Client: The target is an NAD-binding Rossmann-fold oxidoreductase from Alkalibacterium, possibly just one domain of it.

Target sequence: MCKIKWAIIGSGDAAHQFASQFEDAHAELTGVASTTLQKAFEFSTRFNIKKAYGTYEELAIDPEIDILYIAPTNHSHYTNMLMALNAGKHVFYENSIALNNQQLDEVLTLAQKKNLLVAETMTIHDLLLYKDLTEETETGQDGDHSKALAYEINSITHTLLTEKDFTSRCHHRSQ

Starting minibinder: SKEEEEEEIYEELFIFLRRQMISILRKLLENGKVDPEVESKLKEFLKKFEKAKTLEEAFIFMRQFLIFVLSANVEEENQ

Modelled complex:
């Protein structure tokens, strides 16, 4: 089986939780970037990650990486997501409330244009917002980020429902 | 109390998240014509959510499920 190669933008608490929970037979955690090489190297040593970068941009352009997990950083999610998408990387990001409607629309439009996937994980706070807005808006207007989890899961899982042989394609590439 | 209110909210979120994920997984297994490896993985996640007892556990399983799903979709696209 070939492995999908993930890397992490950021080295804070959310990045630590993501790396500690990263478990999949078909995916590996290959790289990490922080604001300094020293921080990235310390993180990489802790989680046995092959590649450490002292800038986000260096990691983003690494051709080995398929998917970037974007943790909260000192840069905006919008900036980091655009950087990742412009470098041809799929995006998995944390903290839906970091983006306004226009930023989210722009990011999703760019992802669609480049045929790249964008998925969000949620914090407990985001889940609270999602639940409250879903219960309050079942009959009316929605908040811009309130549908993020449902949209992501429905969009991604639709492909699984319609593709009978998606995992067999990987064998040809990895061999 | 403030502590009691927070615990109530966390319990409501746990029930909500667990129910949503079980529903999604059952729909995937019911409707899916997926290969056996994907089906086995979906059943594994379904068991994890059925056995989950806290919001923290459900949250971890949700993130692991999303990692699996996104990786699988990227693998499809790379073909």
């Amino acid at each position: 089986m070939c492995k999908i190669k993930w890397a992490i933008i950021g080295s804070g608490d959310a990045a630590h939780q993501f790396a500690s929970q990263f478990e999949d037979a078909h995916a590996e955690l290959t790289g990490v970037a922080s604001t300094t090489l020293q921080k990235a190297f310390e993180f990489s040593t802790r989680f046995n990650i092959k590649k450490a970068y002292g800038t986000y941009e260096e990691l983003a352009i690494d051709p080995e990486i398929d998917i970037l997990y974007i943790a909260p950083t000192n840069h905006s999610h919008y900036t980091n997501m655009l950087m990742a998408l412009n470098a041809g990387k799929h995006v998995f990001y944390e903290n839906s409330i970091a983006l306004n409607n226009q930023q989210l629309d722009e990011v999703l439009t760019l992802a669609q244009k480049k045929n790249l996937l964008v998925a969000e994980t949620m914090t407990i706070h985001d889940l609270l917002l999602y639940k409250d807005l879903t219960e309050e808006t079942e009959t009316g207007q929605d908040g811009d980020h309130s549908k993020a989890l449902a949209y992501e899961i429905n969009s991604i899982t639709h492909t699984l429902l319609t593709e009978k042989d998606f995992t067999s394609r990987c064998h040809h590439r990895s061999q | 109390s403030k502590e009691e209110e927070e615990e109530e909210i966390y319990e409501e979120l746990f029930i909500f998240l667990r129910r949503q994920m079980i529903s999604i997984l059952r729909k995937l297994l019911e409707n899916g014509k997926v290969d056996p490896e994907v089906e086995s993985k979906l059943k594994e996640f379904l068991k994890k959510f059925e056995k989950a007892k806290t919001l923290e556990e459900a949250f971890i399983f949700m993130r692991q499920f999303l990692i699996f799903v996104l990786s699988a979709n990227v693998e499809e696209e790379n073909q």

Consultant: All structures and binding effects here are computed predictions, not measurements.

Client: The first trial swaps D35A+N78K in the binder. Its loop residue D35 grazes target T167, and N78, in helix 3, grazes target I4 and D66. What happens?

Consultant: The modelled interface improves, making this the working design. K78 forms a salt bridge with target D66 and a backbone hydrogen bond to R173, while A35 makes only light contact. Binder N73 also gains a hydrogen bond to target T159. The charge pairing plausibly helps, though neither swap is tested alone.

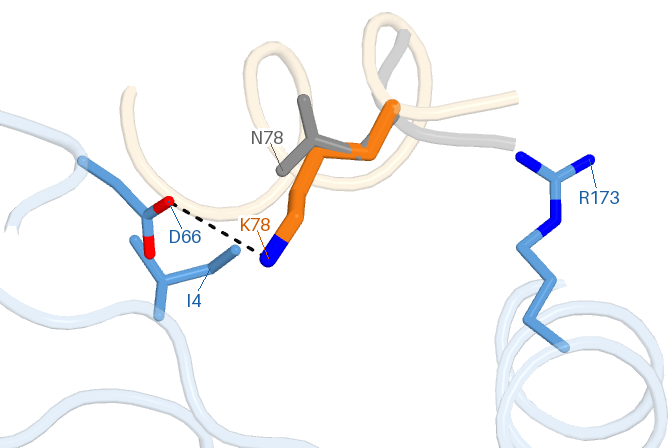
N78K beside target I4, D66 and R173, with the old side chain gray, the new one orange and target residues blue. These views use one predicted model apiece and draw its polar contacts as dashes; the text goes by what most predictions agree on, which may be fewer bonds.

Client: What about E37D+L70R? E37, in helix 2, hydrogen-bonds to target T167; L70, in helix 3, nestles against target W6, I67, F92 and L117.

Consultant: The pair is predicted to diminish binding sharply, and no reliable pose emerges. Forcing a charge into that hydrophobic patch is the likelier cause, though the shortened acid may contribute.

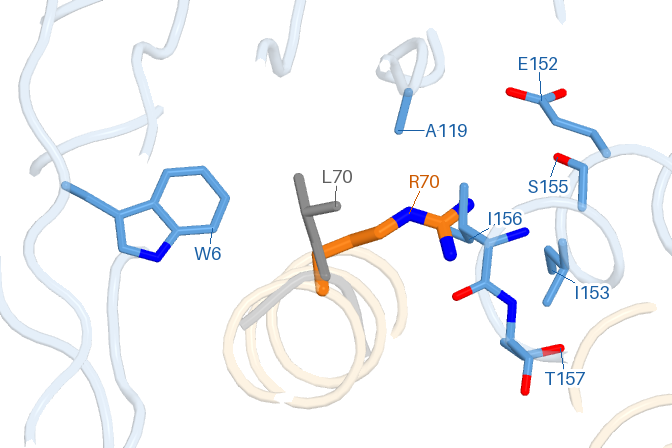
L70R laid onto the earlier pose, near target W6, A119 and I156.

Client: And E37A alone, at the residue bonded to target T167?

Consultant: Predicted binding holds steady, so the working design stays. A37 only brushes T167, and binder N73 loses its bond to target T159. Neither hydrogen bond seems essential.

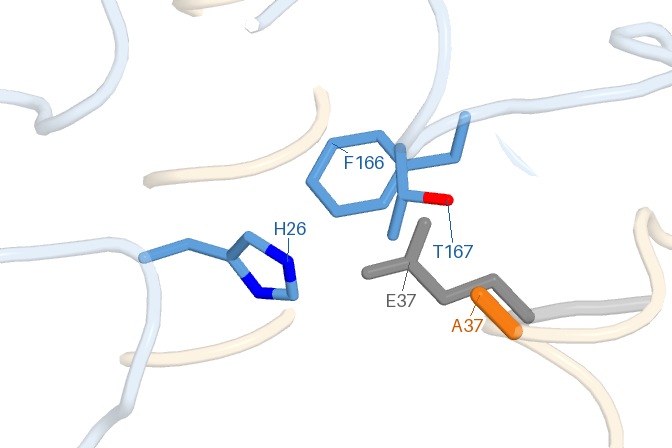
E37A with target H26, F166 and T167.

Client: Next is K33Q+E75L. Loop residue K33 lies against target E163, sharing a backbone hydrogen bond; E75, in helix 3, rests on target I4 and F166.

Consultant: The modelled interface is about as good as before, and neither swap is kept. Q33 grazes target K164, while L75 meets C2, I4 and R173. Helix 1 trades some contacts for others, so gains may offset losses.

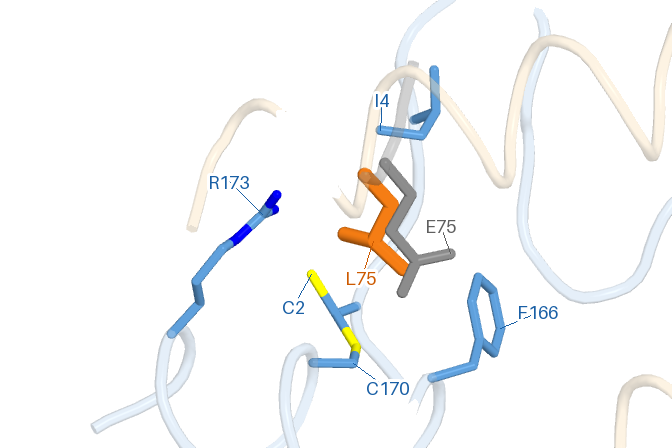
E75L among target C2, I4, F166 and R173.

Client: How does E75I+K78W fare? E75 touches target I4 and F166, and K78 pairs with target D66.

Consultant: Here the modelled interface deteriorates. I75 keeps those neighbors and adds target R169, but W78 lies against H172 and R173 with no salt bridge. Since leucine at 75 was tolerated, the lost charge pair is my main suspect.

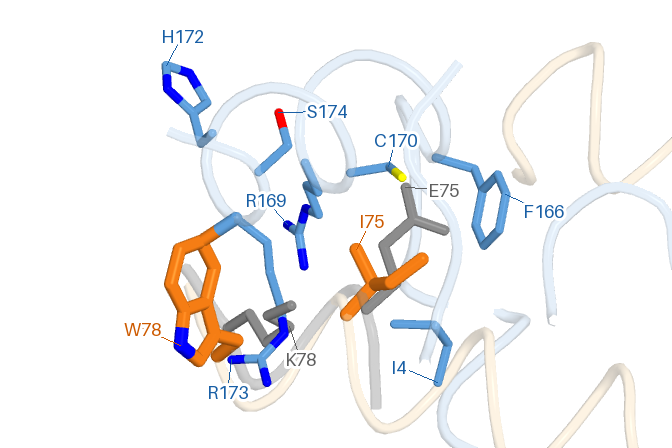
E75I+K78W with target I4, F166, R169, H172 and R173.

Client: In helix 1, E12 skims target K131, and L13 sits on target L127 and L128. What does E12Y+L13V do?

Consultant: It is predicted to diminish binding. The binder docks differently: Y12 settles among target I4, W6, A27, I67, L161 and F166, hydrogen-bonding to W6 and D24, while V13 meets F92 and L117. Helix 1 takes over the patch that helix 3 occupied, apparently a poorer arrangement.

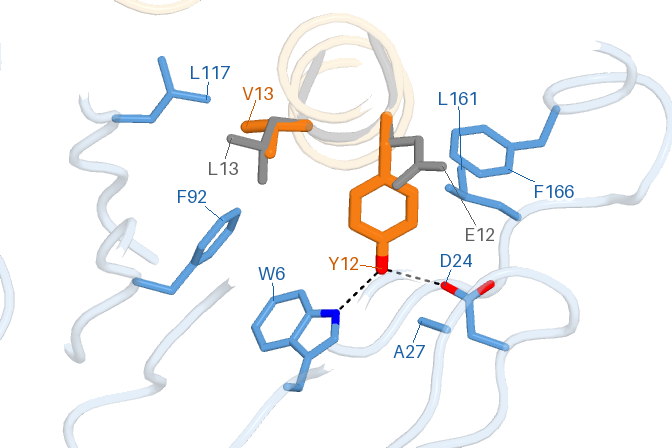
E12Y+L13V, with the old binder laid onto the new pose, near target W6, D24, F92 and L117.

Client: Then E12Q+R63Y? E12 has its light contact with target K131; R63, in helix 3, forms a salt bridge with target E94.

Consultant: The modelled interface deteriorates badly, leaving no dependable pose. Tyrosine cannot supply the positive charge that E94 pairs with, which may explain it, although E12Q could share the blame.

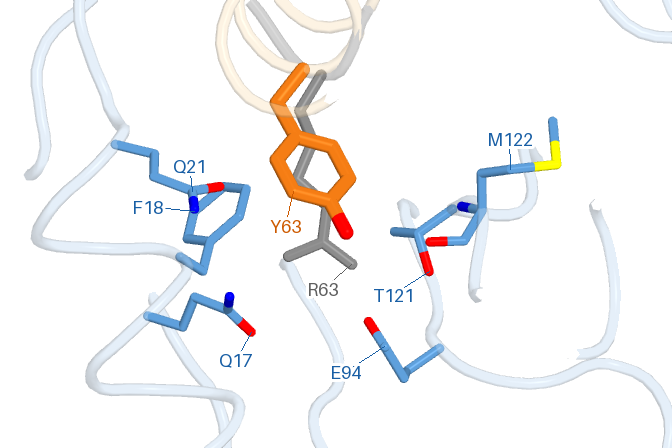
R63Y laid onto the earlier pose, near target F18, Q21 and E94.

Client: What of L17K+A35P? L17, in helix 1, leans on target L127, and A35 grazes target T162, K164 and D165.

Consultant: Predicted binding falls steeply, and the binder finds no convincing placement. Lysine may suit that nonpolar contact poorly, or proline may distort the loop; this trial cannot separate them.

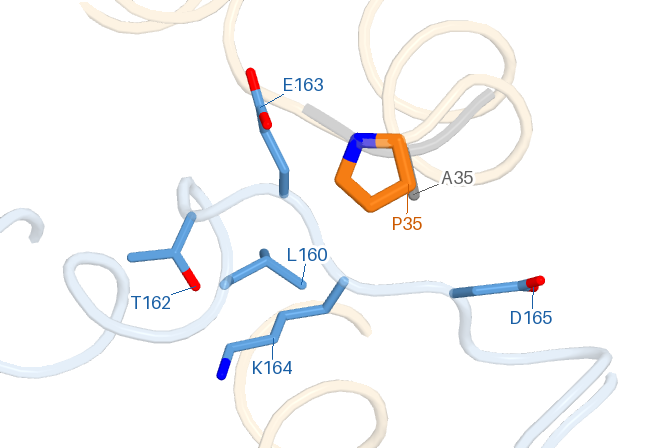
A35P laid onto the earlier pose, beside target T162, K164 and D165.

Client: Another trial has L17E+I60M. L17 contacts target L127, and I60, in helix 3, contacts target Q21.

Consultant: There is little predicted change, so the working design stands. E17 barely reaches L127, M60 still covers Q21, and binder N73 loses its bond to target T159. Position 17 can apparently take a charge, so losing leucine seems insufficient to explain the previous result.

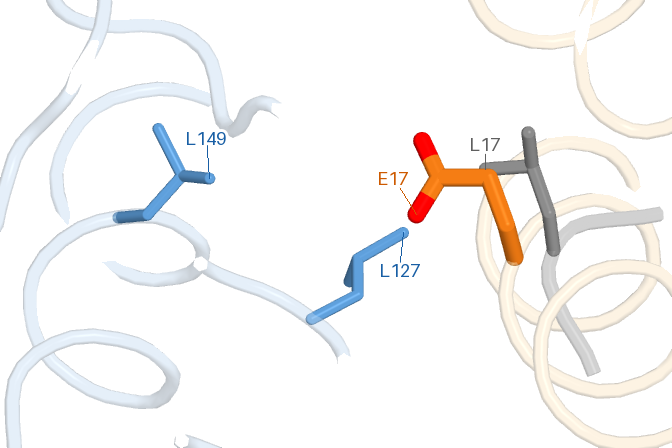
L17E with target L127 and L149.

Client: And E12Y+F59L? E12 skims target K131, while F59, in helix 3, lies across target M122, T123 and I124.

Consultant: These swaps are predicted to diminish binding greatly. The pose changes again, with Y12 against target I4, W6, I67 and F166, bonded to W6 and D24, and L59 on L117. Both Y12 variants relocate, suggesting that tyrosine encourages a rival pose; shrinking F59 may also loosen the original one.

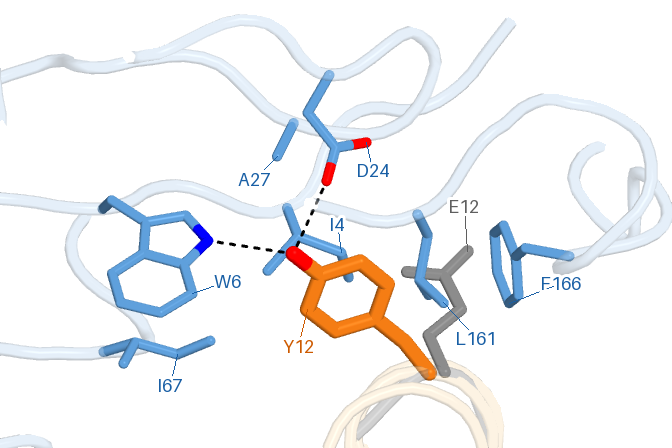
E12Y, with the old binder laid onto the new pose, near target I4, W6, D24 and F166.

Client: How about E12A+L70K, changing the residue near target K131 and the leucine against target W6, I67, F92 and L117?

Consultant: A large deterioration of the modelled interface follows, with no trustworthy pose. Lysine, like arginine, probably fits badly in that greasy patch. Still, every variant replacing E12 has also lost ground, which its faint contact doesn't explain.

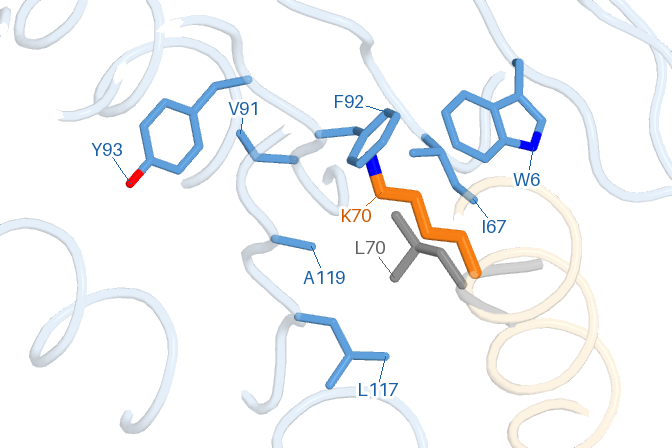
L70K laid onto the earlier pose, among target W6, I67, F92 and L117.

Client: Now N73L, in helix 3. The asparagine hydrogen-bonds to target T159 and the backbone of I156.

Consultant: This single swap is predicted to boost binding and joins the working design. The pose shifts, and L73 packs against target L117 and F166. Binder I9 and Y10 gain contacts while F16 and L17 lose some. Covering nonpolar surface seems worth more here than those hydrogen bonds.

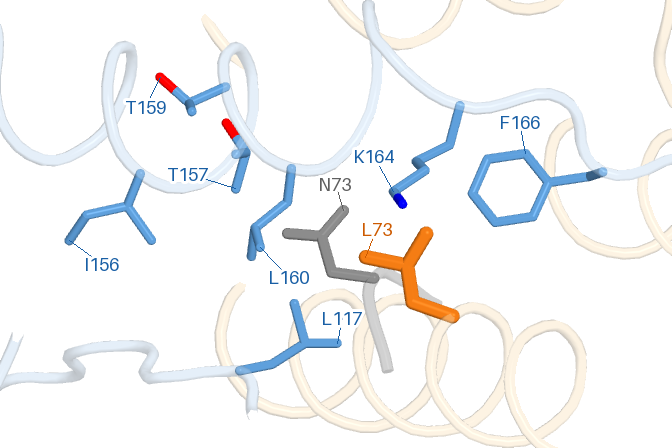
N73L with target L117, I156, T159 and F166.

Client: What does S71T+A72Y do in that helix? S71 touches target I4 and hydrogen-bonds to W6; A72 rests on target F166 and R169.

Consultant: The modelled interface improves, and both swaps carry forward. T71 keeps I4 and the W6 bond and also reaches target H26 and A27, whereas Y72 has no consistent partner. Binder E75 trades its salt bridge with target R169 for a hydrogen bond to H26, and binder Q64 loses one to target E23. Threonine's added methyl plausibly improves the fit, but its effect isn't isolated.

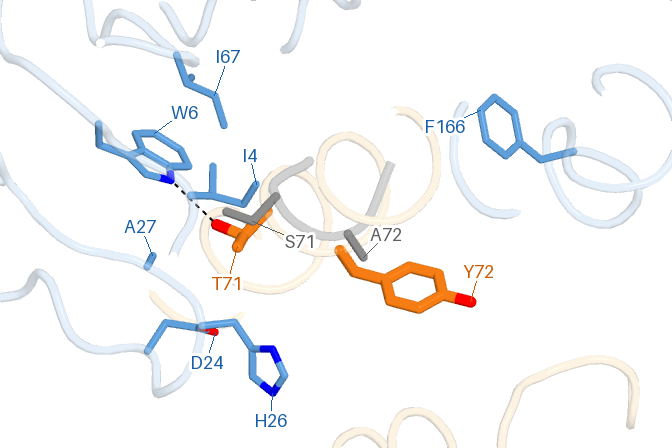
S71T+A72Y near target I4, W6, H26, A27 and F166.

Client: And V38T+E77Q? V38, in helix 2, has no lasting target contact; E77, in helix 3, hydrogen-bonds to target H90.

Consultant: Predicted binding is essentially unchanged, and neither is adopted. T38 stays clear of the target, and Q77 just brushes H90, N115 and L117. The H90 bond looks dispensable, though binder Y10's new contact with target I124 may compensate.

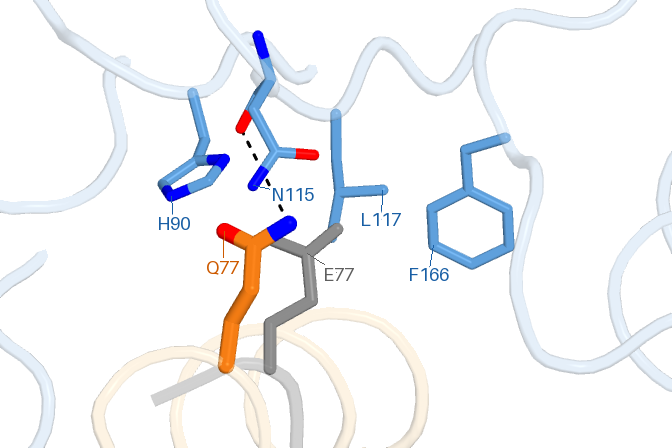
E77Q with target H90, N115 and L117.

Client: What about I24K+E76V? I24, in helix 1, sits against target T157, and E76, in helix 3, skims target F166.

Consultant: The modelled interface neither improves nor deteriorates appreciably, so the working design remains. The pose shifts: K24 grazes target I153, N154 and T157, V76 meets R169 and R173, and binder L13 leaves target L128. These look like forgiving edge positions.

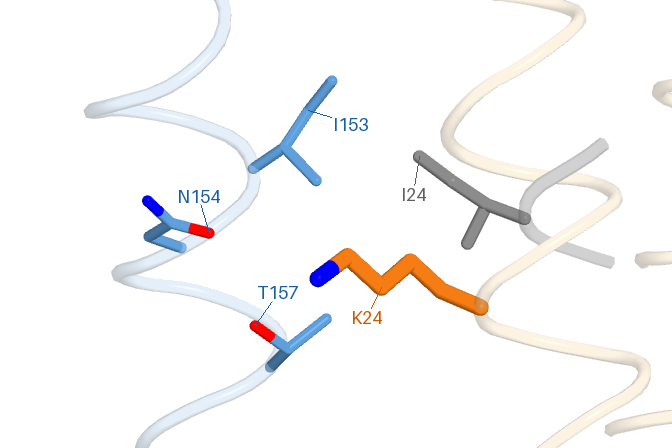
I24K beside target I153, N154 and T157.

Client: And F59Y+E76W, where F59 covers target M122, T123 and I124, and E76 skims target F166?

Consultant: Again predicted binding stays level, and the swaps are set aside. Y59 retains that packing, adds target L127 and hydrogen-bonds to the M122 backbone; W76 rests on target R169. Either aromatic ring seems to serve at 59, and the added contacts bring no evident gain.

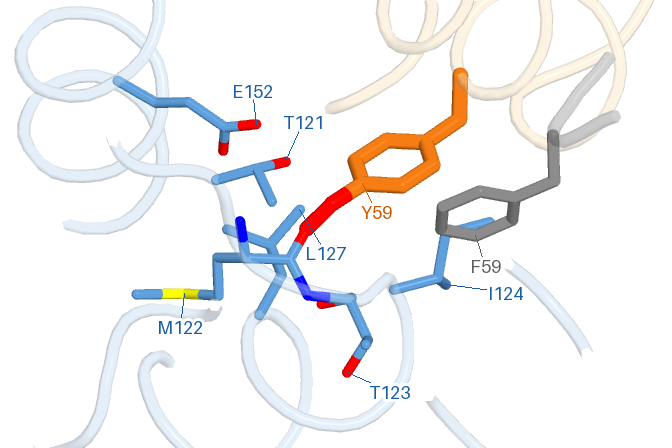
F59Y with target M122, T123, I124 and L127.

Client: Which design comes out best overall?

Consultant: The one carrying D35A+S71T+A72Y+N73L+N78K, whose confidently modelled interface is far better than the starting one.

Its sequence: SKEEEEEEIYEELFIFLRRQMISILRKLLENGKVAPEVESKLKEFLKKFEKAKTLEEAFIFMRQFLIFVLTYLVEEEKQ

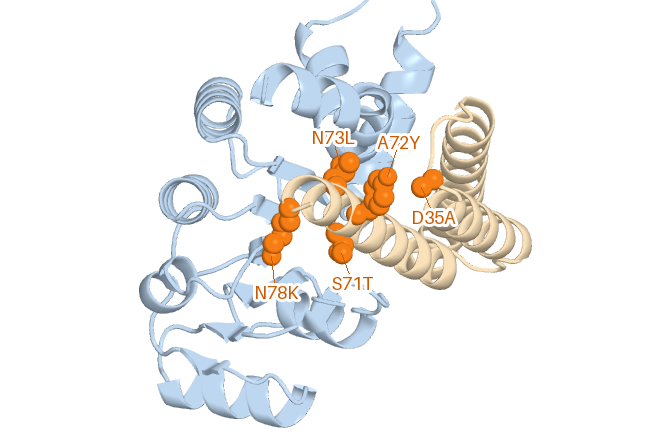
The final complex, with the target pale blue, the binder pale orange and the changed side chains as orange spheres.

Client: So what does this target want from a binder?

Consultant: The predictions favor a largely hydrophobic face on helix 3. Binder L66, I67, V69, L70, L73 and V74 cover the target surface formed by I4, W6, F18, F22, I67, F92, L117, I156 and L160. Leucine over asparagine at 73 is the one gain traced to a single swap.

They also favor an aromatic ring at binder 59 against target M122 to I124, a small hydroxyl side chain at 71 bonding to target W6, and positive charges at 63 and 78 facing target E94 and D66. From helix 1, binder L13 and F16 lie on target L127, and L28 on L160 and L161. Binder positions 17, 24, 37, 38 and 75 to 77 tolerate change without clear benefit.

Avoid a positive charge at binder 70, giving up either salt bridge, and replacing E12, notably with tyrosine, which accompanies a rival pose. Be wary too of shrinking L13 or F59, and of L17K+A35P. All these warnings come from paired swaps, so the blame on any one residue is an inference.